# A helical minibinder against a Barstar family protein

The binder covered a largely helical surface of a Barstar family protein from a Bdellovibrionales bacterium, where leucines and an isoleucine lay among charged and polar side chains. The 72-residue minibinder met this surface with its first and third helices and the loop after the third. All structures and binding outcomes described here were computed rather than measured.

Target sequence: MKKKYQLEGGKIQSLEDFFSVFGEMVNGTGGYFGKDLDSFDDCLFGGYGLDGTSEIEWKNHKESAKKLGYQELASWCRNRIKSGDYLDLDGLDSLNQTLENAEKRVGPTLFDKIVETINSVDERSKGKHKITLVMS

Starting binder: SSDLEKLIRIVKFLIKRVDDEDMKNVLEKLLEELEEMEERGEDPEEAQKLVRIVIQMIRAYYAEYYPDDDDD

Structure prediction before any mutation:
């Protein structure tokens, strides 16, 4: 059964807002759907309210994309390095490269990273979970 | 890329960003040691020590320069 959701992009002013707004969309007021990008990705694989096939209309997506830009991506990279969540040498090297590109405003933004995370679930779950994003 | 290549890349990244002359000098000496290790061949035990040191240095850098950047 395909469920349809509306993500209130105008309420998303930061990455933290994204998780709050997304969680409310799926699970109601105070609802949980991750608290960082890793747990958000885990939630996309089912068991947290989005199971099987869903359609999400990302309303006012251009406002979200503006707020979730290179500056937010750089902050996310720095926080990942600082947080004590240990990364091996390969992960650290990758984060530094992402951070350097974000500071140069080259490549994908944080918004782009989130969109790719959602869009790639179909392939990564071998078709068990699929989320169709509709930008408006 | 080998571990030494990744370490050299990260240390060079830090050298470009650090303002503290004392820390920059430490990083430059570390870069020299890494380049010497690359020339003479990698010692796995010595390389693992340097991985840990580099990780500590980059975390200290971000903690000092971005103390309230996030939800640390």
């Amino acid at each position: 059964m395909k469920k349809k959701y509306q993500l209130e992009g105008g309420k998303i002013q930061s990455l933290e807002d994204f998780f709050s707004v997304f969680g409310e969309m799926v699970n109601g007021t105070g609802g949980y759907f991750g608290k960082d990008l890793d747990s958000f990705d885990d939630c996309l694989f089912g068991g947290y309210g989005l199971d099987g096939t869903s359609e999400i209309e990302w309303k006012n997506h251009k406002e979200s994309a503006k707020k979730l830009g290179y500056q937010e991506l750089a902050s996310w990279c720095r926080n990942r390095i600082k947080s004590g969540d240990y990364l091996d040498l390969d992960g650290l090297d990758s984060l530094n490269q992402t951070l350097e590109n974000a500071e140069k405003r080259v490549g994908p933004t944080l918004f782009d990273k989130i969109v790719e995370t959602i869009n790639s679930v179909d392939e990564r779950s071998k078709g068990k979970h699929k989320i169709t994003l509709v930008m408006s | 890329s080998s571990d030494l290549e990744k370490l050299i890349r990260i240390v060079k990244f830090l050298i470009k960003r650090v303002d503290d002359e004392d820390m920059k000098n430490v990083l430059e000496k570390l870069l020299e040691e890494l380049e010497e290790m690359e020339e003479r061949g990698e010692d796995p035990e010595e390389a693992q020590k340097l991985v840990r040191i580099v990780i500590q240095m980059i975390r200290a850098y971000y903690a000092e320069y971005y103390p309230d950047d996030d939800d640390d």

Each variant was compared with the parent sequence, meaning the best design up to that point. Swaps always refer to binder residues.

## The first helix and the C-terminal loop

Lys6Arg changed a first-helix lysine that lay against target Leu89 and Asp93 and formed a salt bridge with Asp90. The variant underperformed in silico. Arginine kept those contacts and added a salt bridge to Asp93, so the contacts did not explain the loss, and an extra charge pair was no guarantee of improvement.

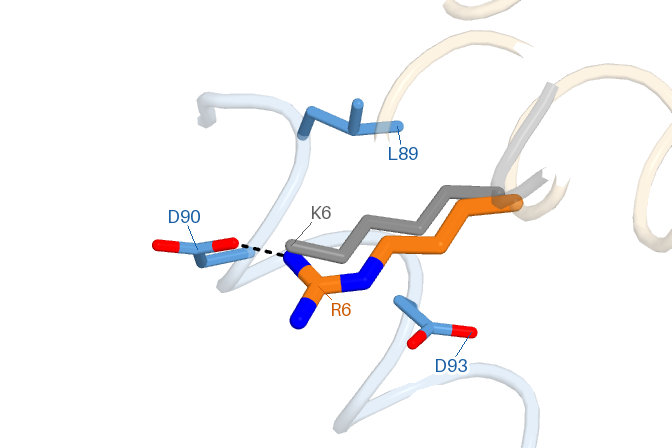
Lys6Arg beside target Leu89, Asp90 and Asp93, with the old side chain gray, the new one orange and target residues blue. Here and below, any dashes link polar atoms that lie close in one sampled model; the text counts only contacts that most of the models share.

In the loop, Asp69Leu replaced an aspartate that hydrogen-bonded to target Ser75 and paired with Arg78. Predicted binding stayed about level, and the parent was kept. Leucine rested against target Arg78, Asn79 and Lys82, while binder Arg59 and Pro67 gained hydrogen bonds involving backbone atoms. These gains may have offset the lost polar contacts.

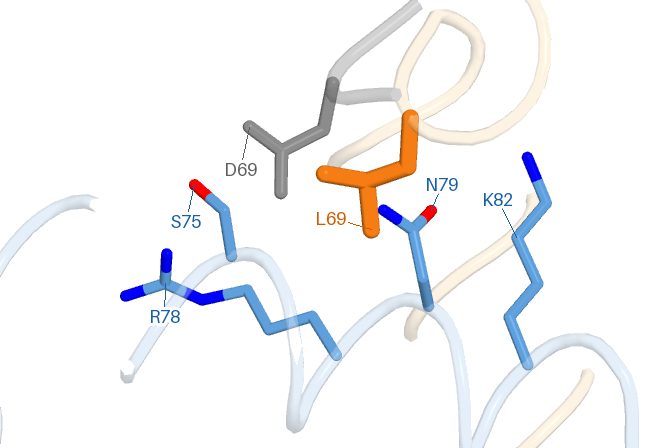
Asp69Leu with target Ser75, Arg78, Asn79 and Lys82.

Asp71Ser altered a loop residue with no lasting target contact. The modelled interface was essentially unchanged. Serine found no partner either, which probably explained the indifference, and the swap was dropped.

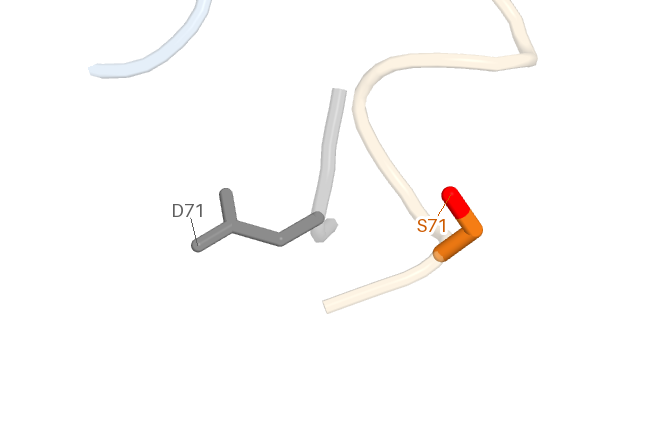
Asp71Ser, with the old binder laid onto the new pose and no target residue near enough to draw.

Phe13Trp enlarged a first-helix ring that sat against target Asn96 and Glu100. This variant was predicted to bind worse. Tryptophan kept Glu100 and reached Leu99 but left Asn96, suggesting that the larger ring could not settle in the same place.

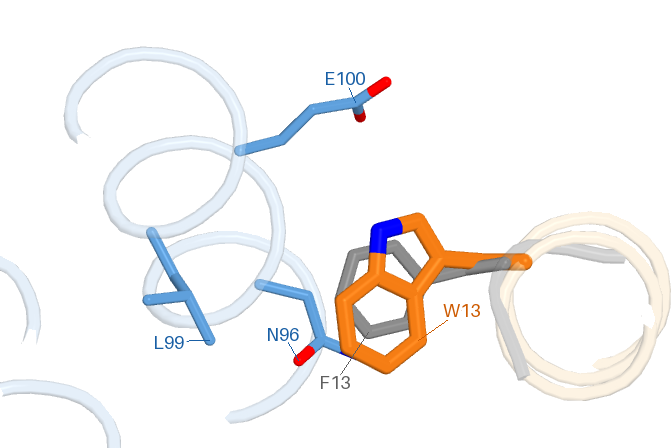
Phe13Trp with target Asn96, Leu99 and Glu100.

## The two helices and their flanks

Arg17Tyr/Tyr62His changed both helices. Arg17 had formed a salt bridge with target Glu103, and Tyr62 had nestled among Arg78, Ile81, Lys82 and Leu99. The modelled interface deteriorated sharply, and no reliable binding arrangement emerged. Losing the charge pair or substituting a smaller, more polar ring could each have been responsible.

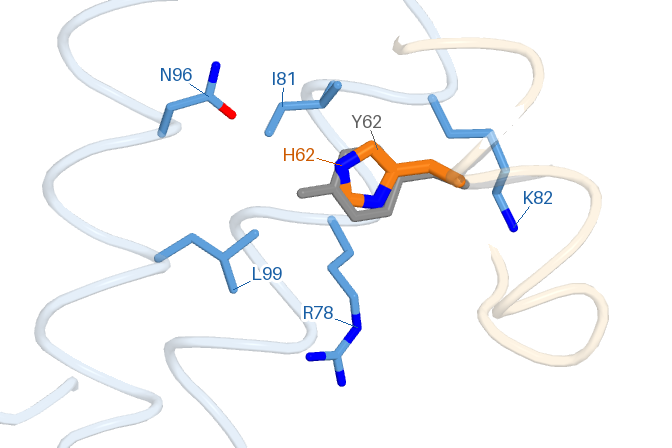
Tyr62His with target Arg78, Ile81, Lys82, Asn96 and Leu99.

Lys6Phe/Tyr62Trp replaced the lysine paired with target Asp90 and the same tyrosine beside Ile81 and Leu99. The combination was expected to hurt badly. The binder could not be placed with confidence. Phenylalanine offered the nearby aspartates no charge, and tryptophan may have crowded the tyrosine's site, but their effects could not be separated.

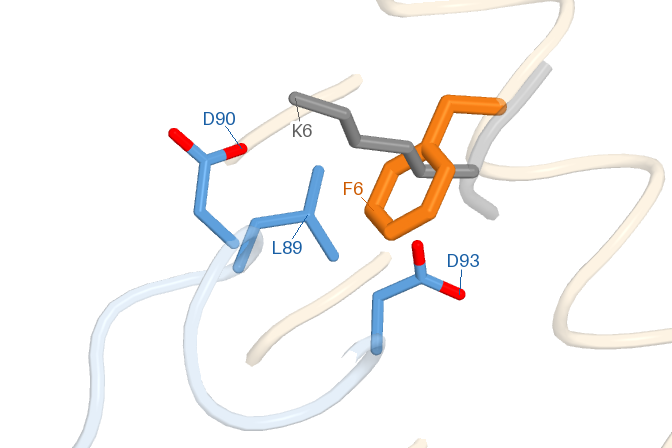
Lys6Phe beside target Leu89, Asp90 and Asp93, with the variant laid onto the earlier design's pose.

Tyr65Glu/Asp71Asn changed residues in the third helix and the loop, neither in steady contact with the target. The variant outperformed the parent in silico, and both swaps were carried forward. The new side chains made no persistent contacts either, so the gain had no evident explanation at the interface and could not be assigned to either swap.

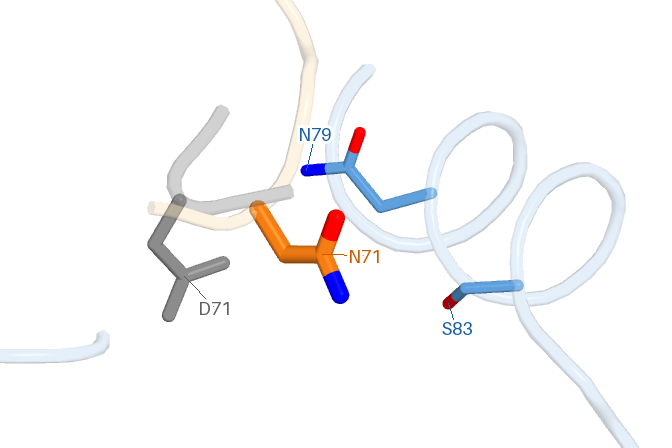
Asp71Asn near target Asn79 and Ser83.

Ala63Ile enlarged a third-helix alanine that only grazed target Lys82. It was predicted to bind more tightly and became the parent sequence. Isoleucine packed against Lys82, probably helping because the hydrocarbon stretch of a lysine can serve as a nonpolar surface. Nearby, binder Arg59 gained contact with target Gly84 and lost a hydrogen bond to the Ile81 backbone.

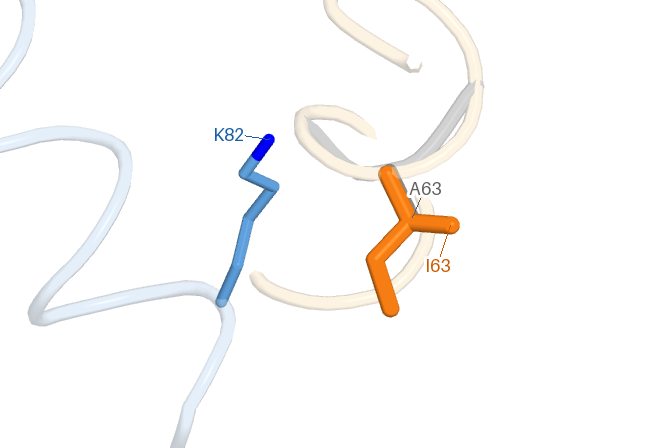
Ala63Ile beside target Lys82.

## Around the target's Leu89 and Leu92

Ile10Glu/Arg17Asn replaced a first-helix isoleucine lying on target Leu92 and Asp93, along with the arginine paired with Glu103. Predicted binding was far worse, with no trustworthy pose. A carboxylate would plausibly be unwelcome between a leucine and an aspartate, although the loss of the arginine may also have contributed.

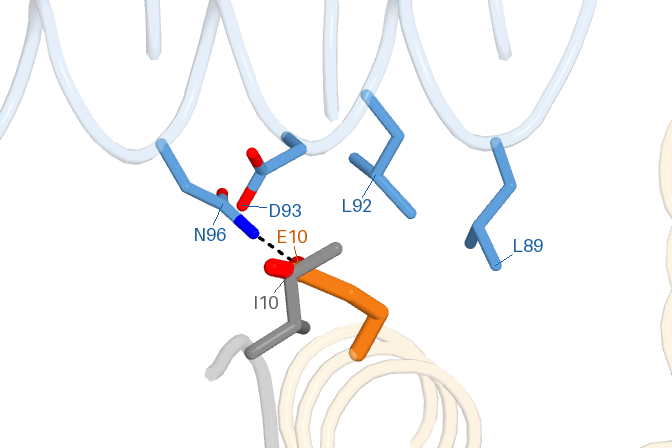
Ile10Glu with target Leu89, Leu92, Asp93 and Asn96.

Val51Ala trimmed a third-helix valine that touched target Leu89. It made little difference in silico and was not retained. Alanine only brushed Leu89, while binder Ile55 gained contact with Leu92, perhaps in compensation. The salt bridge from binder Arg17 to target Glu103 also disappeared, hinting that it was dispensable.

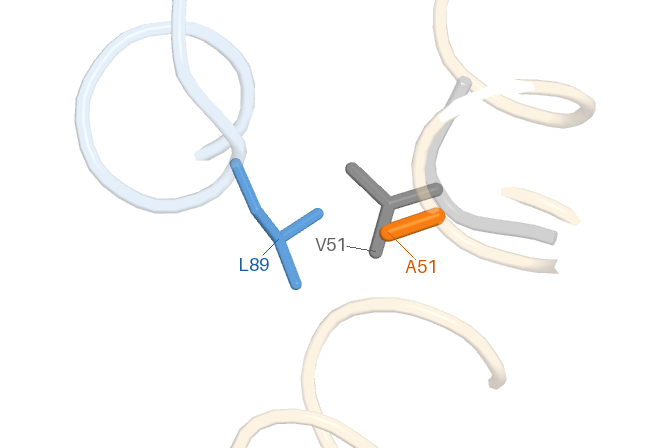
Val51Ala beside target Leu89.

Asp3Phe/Asp69Pro removed aspartates from opposite ends of the binder. Asp3 had touched target Leu89 near the like-charged Asp90, and in this parent Asp69 made a backbone hydrogen bond to Lys82. The variant was predicted to bind more weakly. Phenylalanine still touched Leu89, but proline had no steady contact. Binder Asp68 gained a salt bridge to target Lys82, while Arg59 traded packing on Lys82 for a hydrogen bond to the Ile81 backbone. Proline may have constrained the loop unfavorably, though neither swap was tested alone.

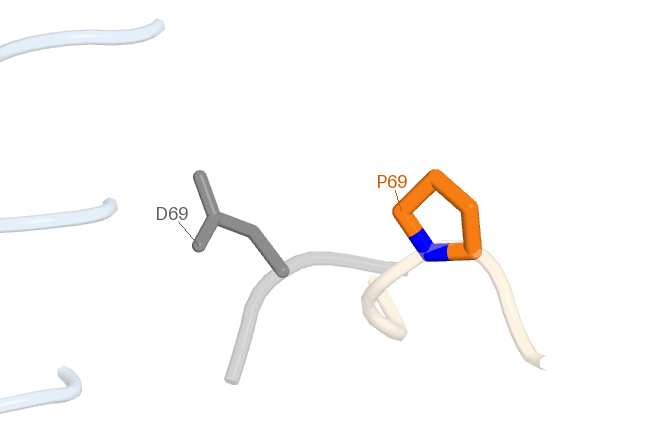
Asp69Pro, with the old binder laid onto the new pose and no target residue within drawing range.

Ile58Thr put a smaller, more polar residue in place of a third-helix isoleucine that touched target Ile81 and Leu92. The modelled interface improved, and the swap joined the parent sequence. Threonine kept only Leu92, and binder Arg59 stopped packing on Lys82. However, binder Ile10 gained contact with target Leu89, and Asp3 no longer sat close to Asp90. The smaller side chain may have let the helices settle more comfortably.

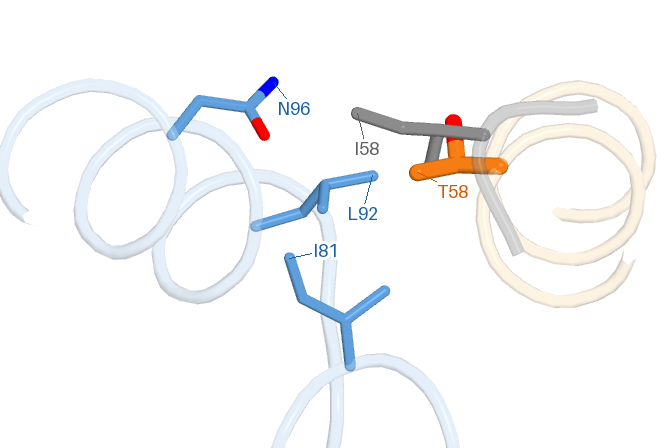
Ile58Thr with target Ile81, Leu92 and Asn96.

## The faces toward the target's Glu100 and Ile81

Arg9Glu/Phe13Arg changed an arginine paired with target Asp93 and the ring resting on Asn96 and Glu100. Predicted binding was about the same, so the parent stayed. Glu9 had no stable contact, whereas Arg13 lay against Asn96 and formed a salt bridge with Glu100. Binder Ile10 lost target Leu89. One charge pair may simply have substituted for another.

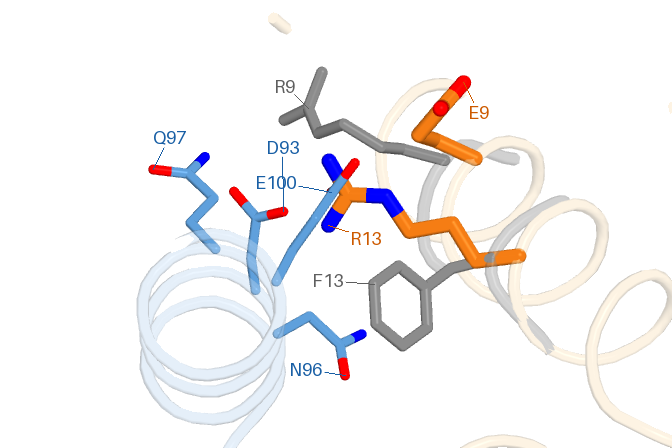
Arg9Glu/Phe13Arg with target Asp93, Asn96, Gln97 and Glu100.

Ile10Leu/Arg59Phe altered both helices. Ile10 had touched target Leu89, Leu92 and Asp93, while Arg59 had packed on Ile81 and Gly84 and hydrogen-bonded to the backbone of Ile81 and Lys82. The variant underperformed by a wide margin in silico. The binder shifted, with Leu10 on target Leu92 and Asn96, and Phe59 among Arg78, Ile81, Lys82 and Leu99, the site Tyr62 had occupied. Binder Gln48 replaced Val51 on target Leu89, and Ile55 lost Leu87 and Asp88. The new ring may have pulled the helix out of register, but the leucine could also have contributed.

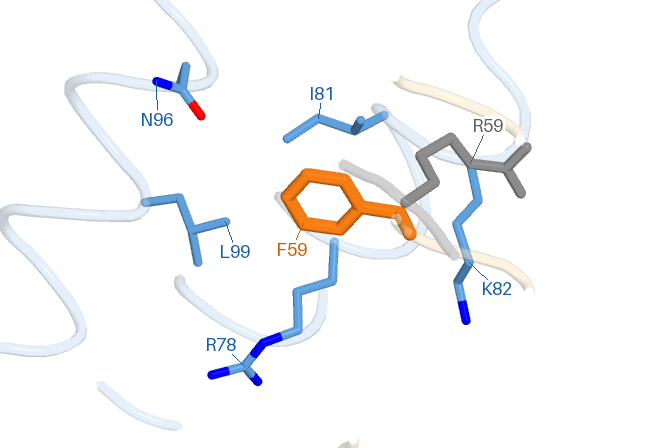
Arg59Phe with target Arg78, Ile81, Lys82, Asn96 and Leu99, with the old binder laid onto the new pose.

Phe13Tyr added a hydroxyl to the ring beside target Asn96 and Glu100. The swap was expected neither to help nor to hurt appreciably, and was left out. Tyrosine kept both contacts and hydrogen-bonded to Glu100, while binder Ile55 gained target Leu92 and Ile10 lost Leu89. An exposed hydrogen bond competes with water, which may explain why it added so little.

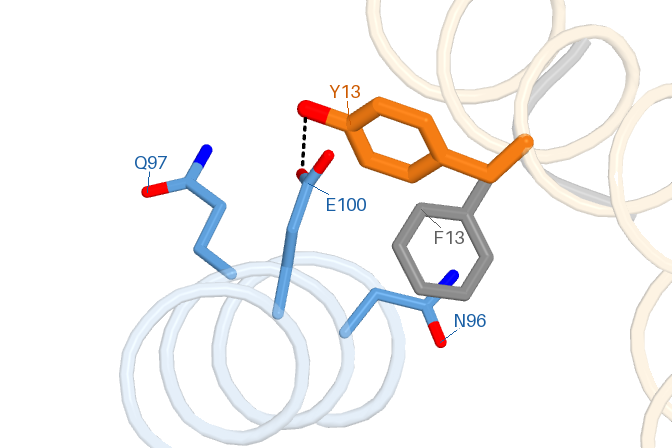
Phe13Tyr with target Asn96, Gln97 and Glu100.

Arg59Ile replaced the arginine that bonded to the target backbone at Ile81 and Lys82. The variant performed much like the parent in silico and was not adopted. Isoleucine packed on target Ile81, Lys82 and Leu87, so nonpolar contact apparently made up for the hydrogen bonds. Elsewhere, binder Lys6 gained packing on target Asp90, Ile55 lost Leu87, and Asp69 lost a hydrogen bond to the Asn79 backbone.

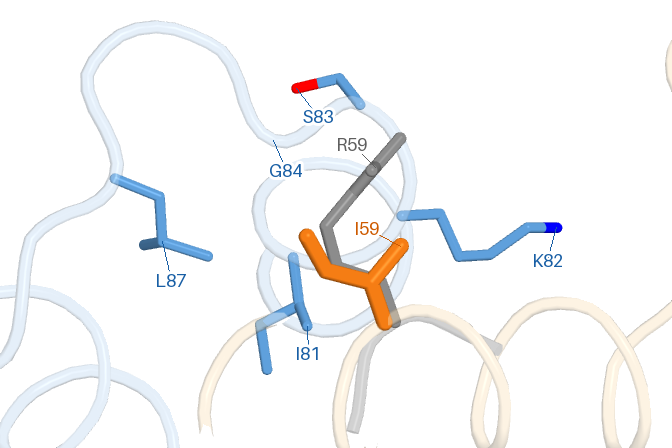
Arg59Ile with target Ile81, Lys82, Ser83, Gly84 and Leu87.

## What this surface asks of a binder

The best design carried Ile58Thr/Ala63Ile/Tyr65Glu/Asp71Asn. It had a confidently modelled interface and was predicted to bind far better than the starting binder.

Final binder: SSDLEKLIRIVKFLIKRVDDEDMKNVLEKLLEELEEMEERGEDPEEAQKLVRIVIQMTRAYYIEEYPDDDND

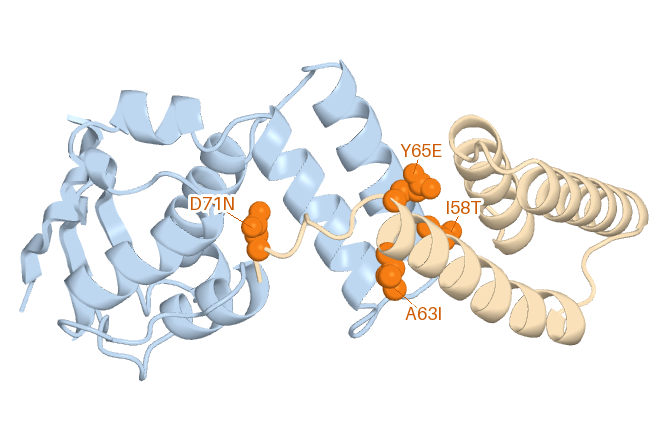
The final complex, with the target pale blue, the binder pale orange and side chains that differ from the start as orange spheres.

The predictions favored a nonpolar center, with binder Leu7, Ile10, Val51 and Ile55 covering target Leu87, Leu89 and Leu92, and Tyr62 lying among Arg78, Ile81, Lys82 and Leu99. They preferred the smaller threonine to isoleucine at binder position 58, and isoleucine to alanine at 63, against target Lys82. Every variant that changed Ile10 or Tyr62 was predicted to bind far worse, though each also carried a second swap.

Along the target's acidic stripe, binder Lys6, Arg9 and Arg17 paired with Asp90, Asp93 and Glu103, and the models preferred lysine to arginine at position 6. Position 13 accepted phenylalanine, tyrosine or, alongside Arg9Glu, arginine, all of which kept contact with target Asn96. Position 59 tolerated arginine or isoleucine, 51 alanine and 69 leucine. Glu65 and Asn71 were favored as a pair, for reasons the contacts did not reveal.

The predictions argued against tryptophan at 13 and, less directly, against changing Tyr62, placing an acid at 10, a bulky ring at 59 or proline at 69. Extra salt bridges and hydrogen bonds did not by themselves improve predicted binding.